# Interface mutations in an antibody Fv modelled against archaeal uL23

An aspartate on a helix near the C-terminus marked the site on the target, the archaeal large ribosomal subunit protein uL23. The site also took in the hydrophobic end of the chain, parts of other helices and a short stretch of strand.

Target sequence: MPSIDEQLKARRIILYPITSEKAMTLVERENTITFAVGMNASKMDIRKAVEILYSVKVEDVRTIITHKGYKKAYVRLAEGYSASDLAIRLGMI

Starting Fv: VH: QVQLVQSGAEVKKPGASVKVSCKASGYTLIFFLTHWVRQAPGQGLEWMGWIIPQFGITNYAQKVQGRVTMTADTSTSTAYMDLRSLRSDDTAVYYCARLVSGPTEDVWGQGTTVTVSS VL: DIVMTQTPLSLSVTPGQPASISCKSSQSRYNNGVKFYLYWYLQKPGQPPQLLIYEVSNRDSGVPDRFSGSGSGTDFTLKISRVEAEDVGIYYCMQMLRGTATFGQGTKVEIK

Structure prediction before any mutation:
């Protein structure tokens, strides 16, 4: 079980969900949630944060730094975990 | 195990405000979207909006936009819905709910009756 | 704005007979989506709503198999193969779309 400190660290990494039409397509077609994340967060940091906060397993994390100066993460959930369920929980759908 | 418990019934006059509380137990409120849904006497369910406290994000139904504020206090695990400028047609039972997809259980509060009368 | 239209608004059913409720959405989910976030709820007298069917056709835990959901696009159906006394109440469809939840008007099911 994650400690309070681990939860607080994870909350600083995951900033907000991205709800664009492309992000919503990824939820349904690629089992993937898109987040804005901390600029200094590594892919491993992001994986751990999502797993801690939402009690899921992550299959893959990809990141890009946008021209607006924030980091975007594409977080694909492992088999047995539904991005659609998480998206509903997060108000993306 | 998982539970939402709402504040008690309210009687208000037109023009007043009401603030309904919704205390969560058995789960971590900050990471879940909390919906508010109301039901006027003898009528159907009307979605009012939601809040997800983790991100400080709300979304309100157009009919109540401008009159409603949804907040949360994560230290007490309590969500709030504040409806202002009450009218008689705001008389309803107000529910908070955690709506989820899949085999995970929906959780609804017991409802809070708000009566607006002169 | 999305409008969810249920028909009929009221059903009076002889026990043991089937019932069917239609739900039609004013908007399609064909825009890049492959899933329909369409739900059915039962509200028994004096109780909060309870989930029966999630995502068109999946029964929630503990829901009897006499309840089934189907549909796609804008047209969805809830069927009760054999109505029992405990099935009395108001049935709502609900769609999640673009961050909002929209309920149908409800269908009251009664026993004759």

Binder residues carry the prefix H: or L: for the heavy or light chain, and target residues carry none. Numbering is sequential along each chain rather than following an antibody scheme. All structures were predicted by computer, and all outcomes were calculated from their interfaces rather than measured. Each round mutated the best design so far, called the template.

## Round 1. L:Gly99 to Asn

Against the target, the L:Gly99 to Asn variant was predicted to perform worse than the template. This CDR-L3 glycine had only grazed Gly91 and Ile93, and the variant could not be placed reliably. There may have been little room for a side chain beside the target's tail. The starting design remained the template.

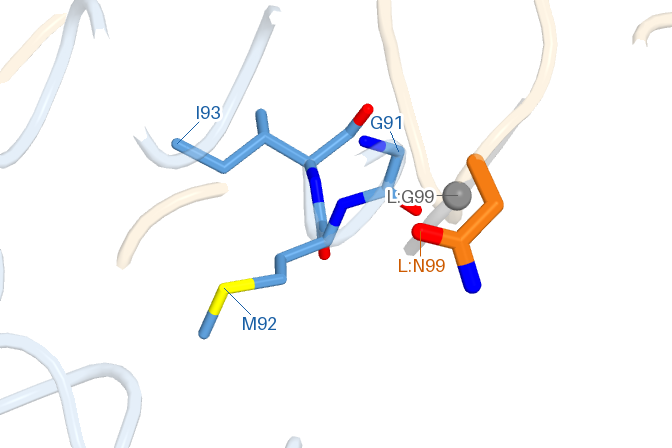
L:Gly99 to Asn near Gly91, Met92 and Ile93, with the old side chain in gray, the new one in orange and target residues in blue. Only one of the repeated predictions is pictured each time, with dashes for its possible hydrogen bonds; the discussion ignores those that don't recur across predictions.

## Round 2. H:Gly102 to Lys

With H:Gly102 mutated to Lys, the Fv was expected to bind far better, and it became the template. In CDR-H3, the glycine had scarcely reached Asp85, whereas the lysine packed against it. No salt bridge appeared, so the gain may have reflected added contact or a less flexible loop more than the positive charge.

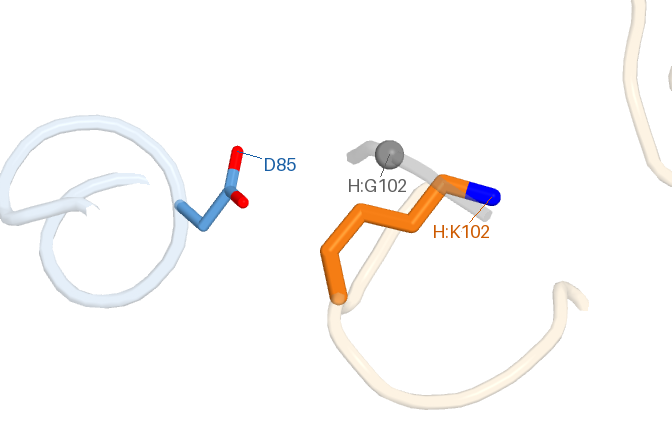
H:Gly102 to Lys beside Asp85, with the old binder laid onto the new pose.

## Round 3. H:Phe31 to Arg, H:Phe55 to Val, L:Asn31 to Tyr

With H:Phe31 to Arg, H:Phe55 to Val and L:Asn31 to Tyr, the modelled binder held the target far less firmly, and the set was dropped. H:Phe31 in CDR-H1 had rested on Gln7, Arg11 and Leu53, with a backbone hydrogen bond to Arg89, while H:Phe55 in CDR-H2 had covered Ile14 through Pro17.

The variant adopted a different pose. H:Arg31 lay against Gly80 and Tyr81, H:Val55 only brushed Ser55 and Arg89, and L:Tyr31 in CDR-L1 met Thr19. Loss of the aromatic packing was a plausible cause, although no single mutation could be blamed.

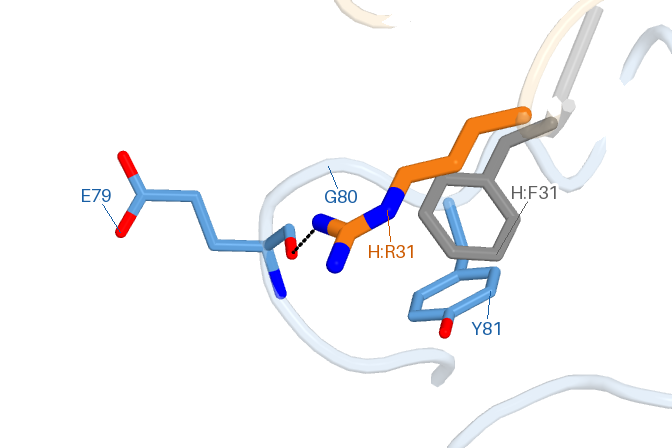
H:Phe31 to Arg near Glu79, Gly80 and Tyr81, with the old binder laid onto the new pose.

## Round 4. H:Phe31 to Tyr, H:Leu33 to Ala, H:Pro103 to Thr

Together, H:Phe31 to Tyr, H:Leu33 to Ala and H:Pro103 to Thr greatly raised predicted affinity, and all were carried forward. H:Tyr31 kept a ring against Arg11 and Leu53 and hydrogen-bonded to Gln7. Where H:Leu33 had leaned on Leu90 and Gly91, the smaller alanine made a backbone-to-backbone hydrogen bond with Arg89.

In CDR-H3, H:Pro103 had made no lasting contact. Threonine, which has the backbone NH and hydroxyl that proline lacks, packed against Asp85 and bonded to it through backbone and side chain. H:Ser101 also gained packing there, while L:Val34 lost a backbone hydrogen bond to Glu28. The mutations' individual contributions were not separated.

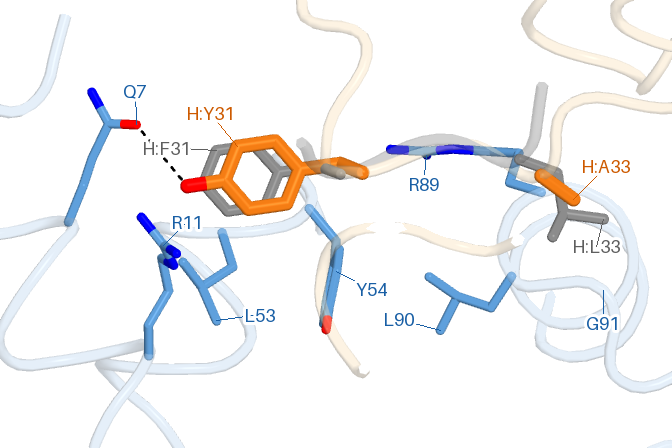
H:Phe31 to Tyr and H:Leu33 to Ala among Gln7, Arg11, Leu53, Tyr54 and Arg89 through Gly91.

## Round 5. H:Phe32 to Tyr

H:Phe32 to Tyr seemed neutral for predicted binding and was not kept. Either ring at this CDR-H1 position lay against Arg89, and the added hydroxyl found no partner.

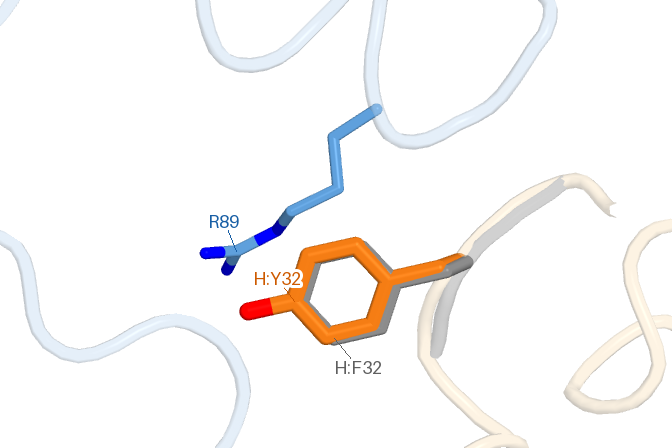
H:Phe32 to Tyr beside Arg89.

## Round 6. H:Gln54 to Glu

The H:Gln54 to Glu variant showed far poorer computed binding and was rejected. Like glutamine, glutamate at this CDR-H2 position packed against and hydrogen-bonded to the target's Tyr54. Elsewhere, H:Trp50, H:Ser101 and L:Met96 lost their packing on Gly91, Asp85 and Ile88, respectively, while the light chain gained contacts with Glu21 and Ile93. A charge in these fairly nonpolar surroundings may have shifted the interface, but the local contacts did not explain the loss.

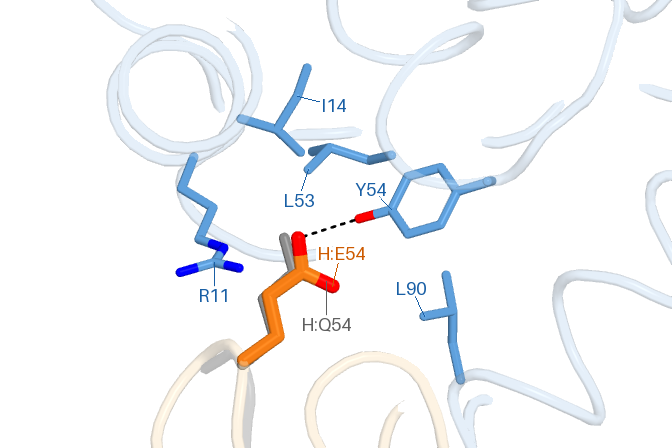
H:Gln54 to Glu among Arg11, Ile14, Leu53, Tyr54 and Leu90.

## Round 7. H:Ser101 to Tyr

The H:Ser101 to Tyr variant was predicted to perform far worse than the template, which was retained. Tyrosine still touched Ile88 but gave up serine's hydrogen bond and packing with Asp85. H:Thr103 lost its side-chain bond and packing there too, and L:Met96 left Ile88. The ring probably crowded CDR-H3, and neither a new salt bridge from H:Lys102 to Asp85 nor packing of H:Val100 on Arg89 compensated.

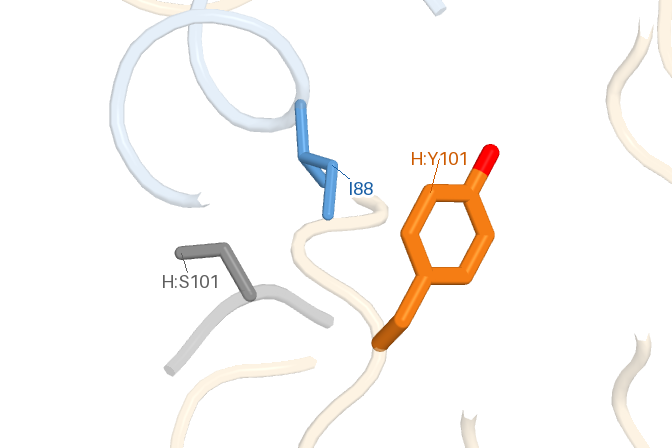
H:Ser101 to Tyr beside Ile88, with the old binder laid onto the new pose.

## Round 8. H:Trp50 to Ile

With H:Trp50 mutated to Ile, the Fv was expected to bind about as well, and the template stood. Both side chains at this CDR-H2 position rested on Gly91, and the variant added contacts from H:Ile52 to Gly91 and from L:Val34 to Glu28. A smaller hydrophobic group apparently sufficed.

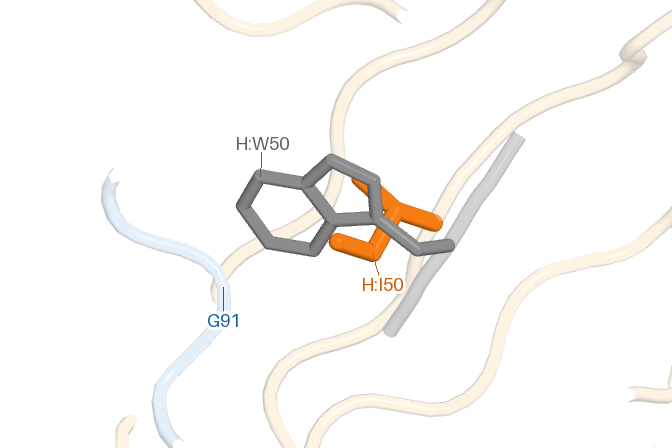
H:Trp50 to Ile beside Gly91.

## Round 9. H:Phe32 to His, H:Lys102 to Ser, L:Asn31 to Val

With H:Phe32 to His, H:Lys102 to Ser and L:Asn31 to Val, the modelled binder held the target about as firmly, and the set was not adopted. Histidine preserved the ring contact with Arg89. Serine kept the backbone bond to Asp85 and replaced lysine's packing with a side-chain hydrogen bond. L:Val31 met Glu21, whereas asparagine had skimmed Arg29. Unless the effects cancelled, lysine's charge was dispensable.

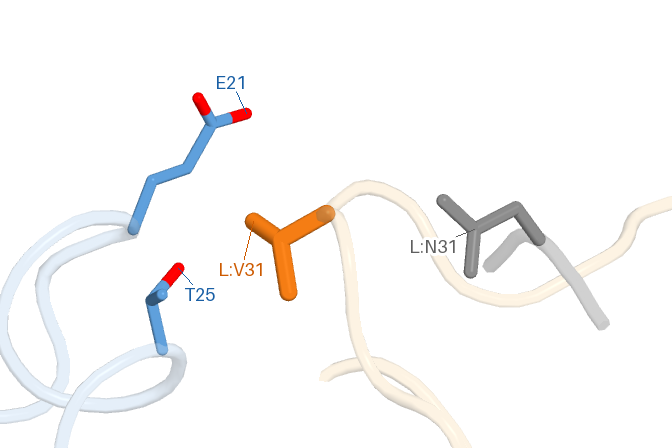
L:Asn31 to Val near Glu21 and Thr25, with the old binder laid onto the new pose.

## Round 10. H:Val100 to Phe

Relative to the template, H:Val100 to Phe raised predicted affinity, and it was carried forward. Both residues at this CDR-H3 position made only glancing contact with Ile88, so the contacts left the gain unexplained.

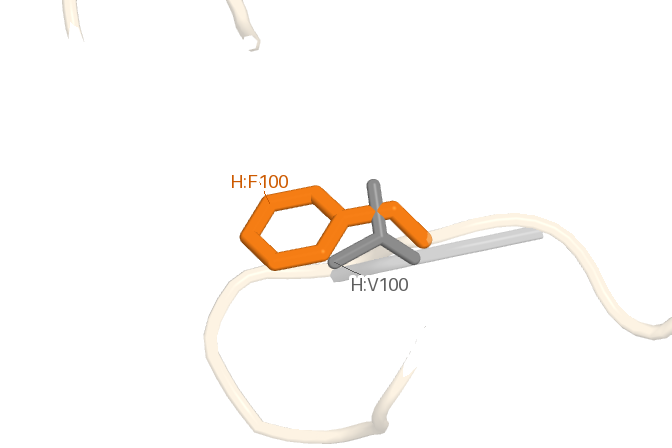
H:Val100 to Phe, with no target residue close enough to be drawn.

## Round 11. H:Gln54 to Val

H:Gln54 to Val appeared to hurt predicted binding severely and was discarded. Valine lay against Arg11, giving up the hydrogen bond and packing with the target's Tyr54, and H:Tyr31 lost its own contact with Arg11. Packing of H:Phe55 on Leu90 and a salt bridge from L:Arg29 to Glu28 did not offset this. The short, nonpolar side chain seemed unable to replace glutamine's reach and amide.

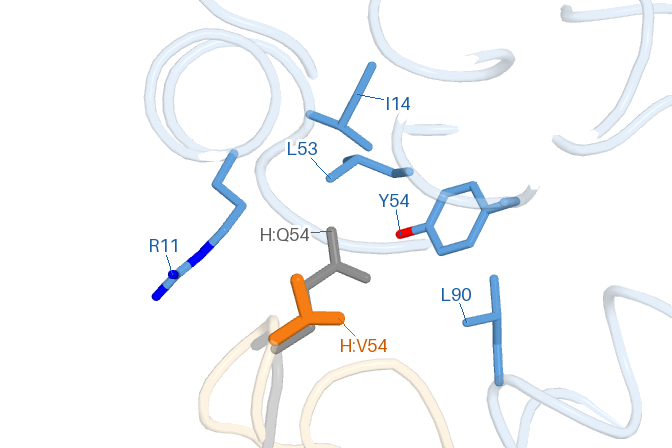
H:Gln54 to Val among Arg11, Ile14, Leu53, Tyr54 and Leu90.

## Round 12. L:Arg29 to Asn

The L:Arg29 to Asn variant showed essentially unchanged computed binding and was not kept. Neither residue at this CDR-L1 position engaged the target consistently. New contacts from L:Asn32 to Thr25 and from L:Met96 to Ile93 brought no net benefit.

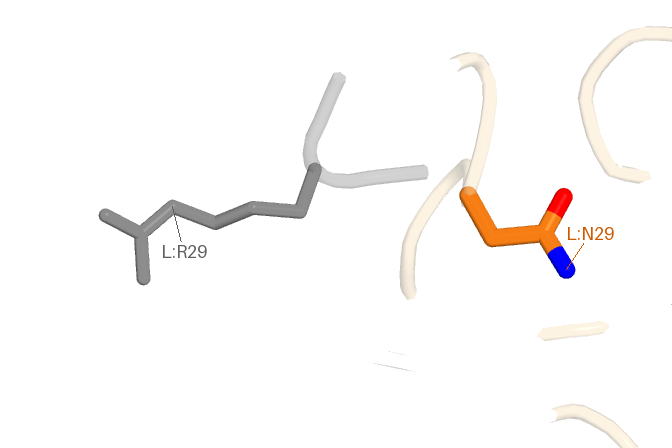
L:Arg29 to Asn, with the old binder laid onto the new pose and no target residue near enough to draw.

## Round 13. H:Ala33 to Asp

Against the target, the H:Ala33 to Asp variant was predicted to perform far worse, leaving the template in place. Alanine had paired its backbone with that of Arg89, whereas the variant had no dependable pose. Burying a carboxylate so near the target's main chain was probably unfavorable.

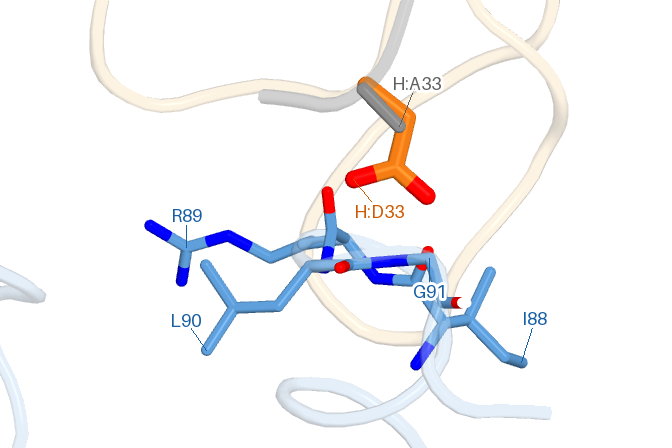
H:Ala33 to Asp near Ile88 through Gly91, with the variant laid onto the earlier design's pose.

## Round 14. H:Tyr31 to Glu

With H:Tyr31 mutated to Glu, the Fv was expected to bind worse, so tyrosine stayed. Glutamate formed a salt bridge with Arg11 and still touched Tyr54, but lost the hydrogen bond to Gln7 and the packing on Arg11 and Leu53. L:Tyr37 also stopped packing against Glu28. This patch appeared to reward a broad ring more than a complementary charge.

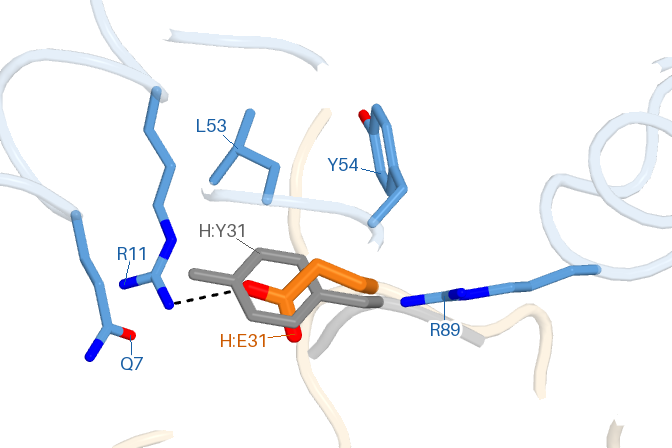
H:Tyr31 to Glu among Gln7, Arg11, Leu53, Tyr54 and Arg89.

## Round 15. H:Gln54 to Tyr

With H:Gln54 mutated to Tyr, the modelled binder held the target far less firmly, and the mutation was dropped. The new residue hydrogen-bonded to the backbone of Ala10, Arg11 and Ile14 and lay against Arg11 and Leu53. However, contact with the target's Tyr54 vanished, and H:Ile30 and H:Tyr31 both left Arg11. The ring seemingly made its contacts at its neighbors' expense.

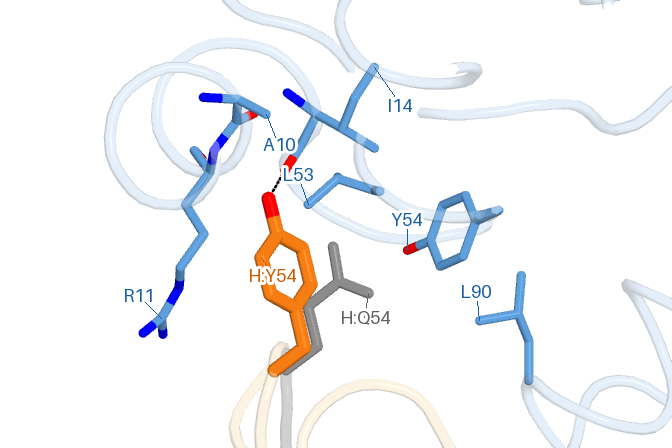
H:Gln54 to Tyr among Ala10, Arg11, Ile14, Leu53, Tyr54 and Leu90.

## Round 16. H:Ile52 to Leu, H:Lys102 to Gln, L:Leu97 to Asn

Together, H:Ile52 to Leu, H:Lys102 to Gln and L:Leu97 to Asn neither raised nor lowered predicted affinity appreciably, and the template stood. H:Leu52 maintained CDR-H2 packing on Leu90, and H:Gln102 kept the backbone bond to Asp85. In CDR-L3, L:Asn97 only brushed Ile93, as leucine had. Added contacts from H:Ile57 to Pro17 and from L:Met96 to Ile93 made no evident difference.

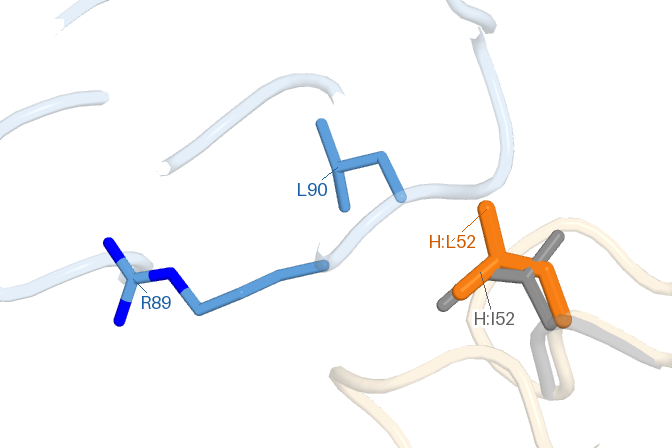
H:Ile52 to Leu beside Arg89 and Leu90.

## Round 17. H:Gln54 to Glu, H:Ile57 to Asn, H:Ser101 to Gly

Combining H:Gln54 to Glu, H:Ile57 to Asn and H:Ser101 to Gly appeared to hurt predicted binding greatly, and the set was rejected. In the template, H:Gln54 and H:Ser101 had hydrogen-bonded to Tyr54 and Asp85, respectively, while H:Ile57 in CDR-H2 grazed Tyr16 and Pro17. The variant could not be positioned with confidence. The glutamate alone had been very costly in round 6, but the share of the other mutations was unknown.

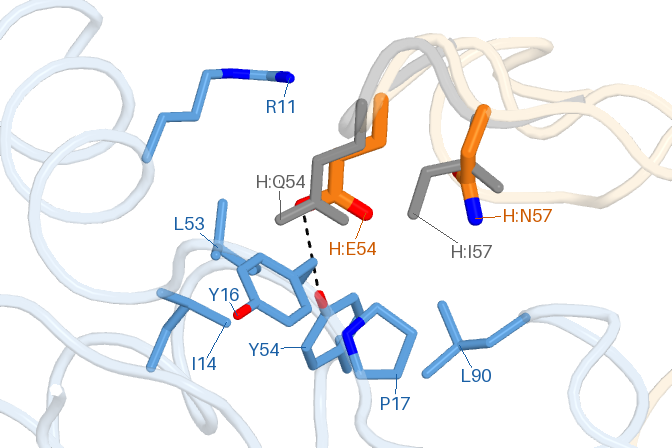
H:Gln54 to Glu and H:Ile57 to Asn near Arg11, Ile14, Tyr16, Pro17, Leu53, Tyr54 and Leu90.

## The final design and the target's preferences

The round 10 variant was the best overall, with a confidently modelled interface and far better predicted binding than the start. It carried H:Phe31 to Tyr, H:Leu33 to Ala, H:Val100 to Phe, H:Gly102 to Lys and H:Pro103 to Thr.

Final Fv: VH: QVQLVQSGAEVKKPGASVKVSCKASGYTLIYFATHWVRQAPGQGLEWMGWIIPQFGITNYAQKVQGRVTMTADTSTSTAYMDLRSLRSDDTAVYYCARLFSKTTEDVWGQGTTVTVSS VL: DIVMTQTPLSLSVTPGQPASISCKSSQSRYNNGVKFYLYWYLQKPGQPPQLLIYEVSNRDSGVPDRFSGSGSGTDFTLKISRVEAEDVGIYYCMQMLRGTATFGQGTKVEIK

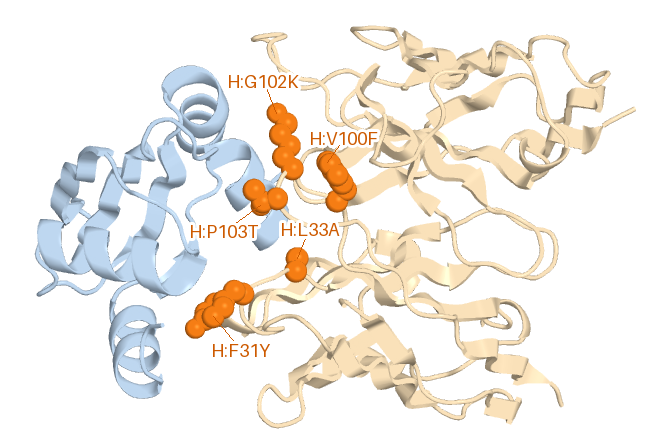
The final complex, with the target in pale blue, the binder in pale orange and side chains that differ from the start as orange spheres.

The predictions favored surrounding Asp85 with hydrogen-bond donors, supplied by the small hydroxyl residues H:Ser101 and H:Thr103 and by the CDR-H3 backbone. At H:102, lysine was much preferred to glycine, though serine and glutamine were tolerated in combined mutations. Phenylalanine was preferred to valine at H:100 for reasons that stayed unclear.

Elsewhere, the favored design placed aromatic rings at H:31, over Arg11 and Leu53, and at H:55, over Ile14 through Pro17. It had a small, uncharged residue at H:33 beside the Arg89 backbone, and glutamine at H:54 against the target's Tyr54. L:Lys35, L:Tyr37, L:Met96 and L:Gly99 completed the interface at Glu28, Ser84, Ile88 and Ile93. Other rings were accepted at H:32, as were other hydrophobic residues at H:50 and H:52.

The predictions disfavored every tested replacement of H:Gln54, bulk at H:101, acidic residues at H:31 or H:33, asparagine at L:99, and the set that removed both the H:31 and H:55 rings. New salt bridges and hydrogen bonds did not make up for disturbing these positions.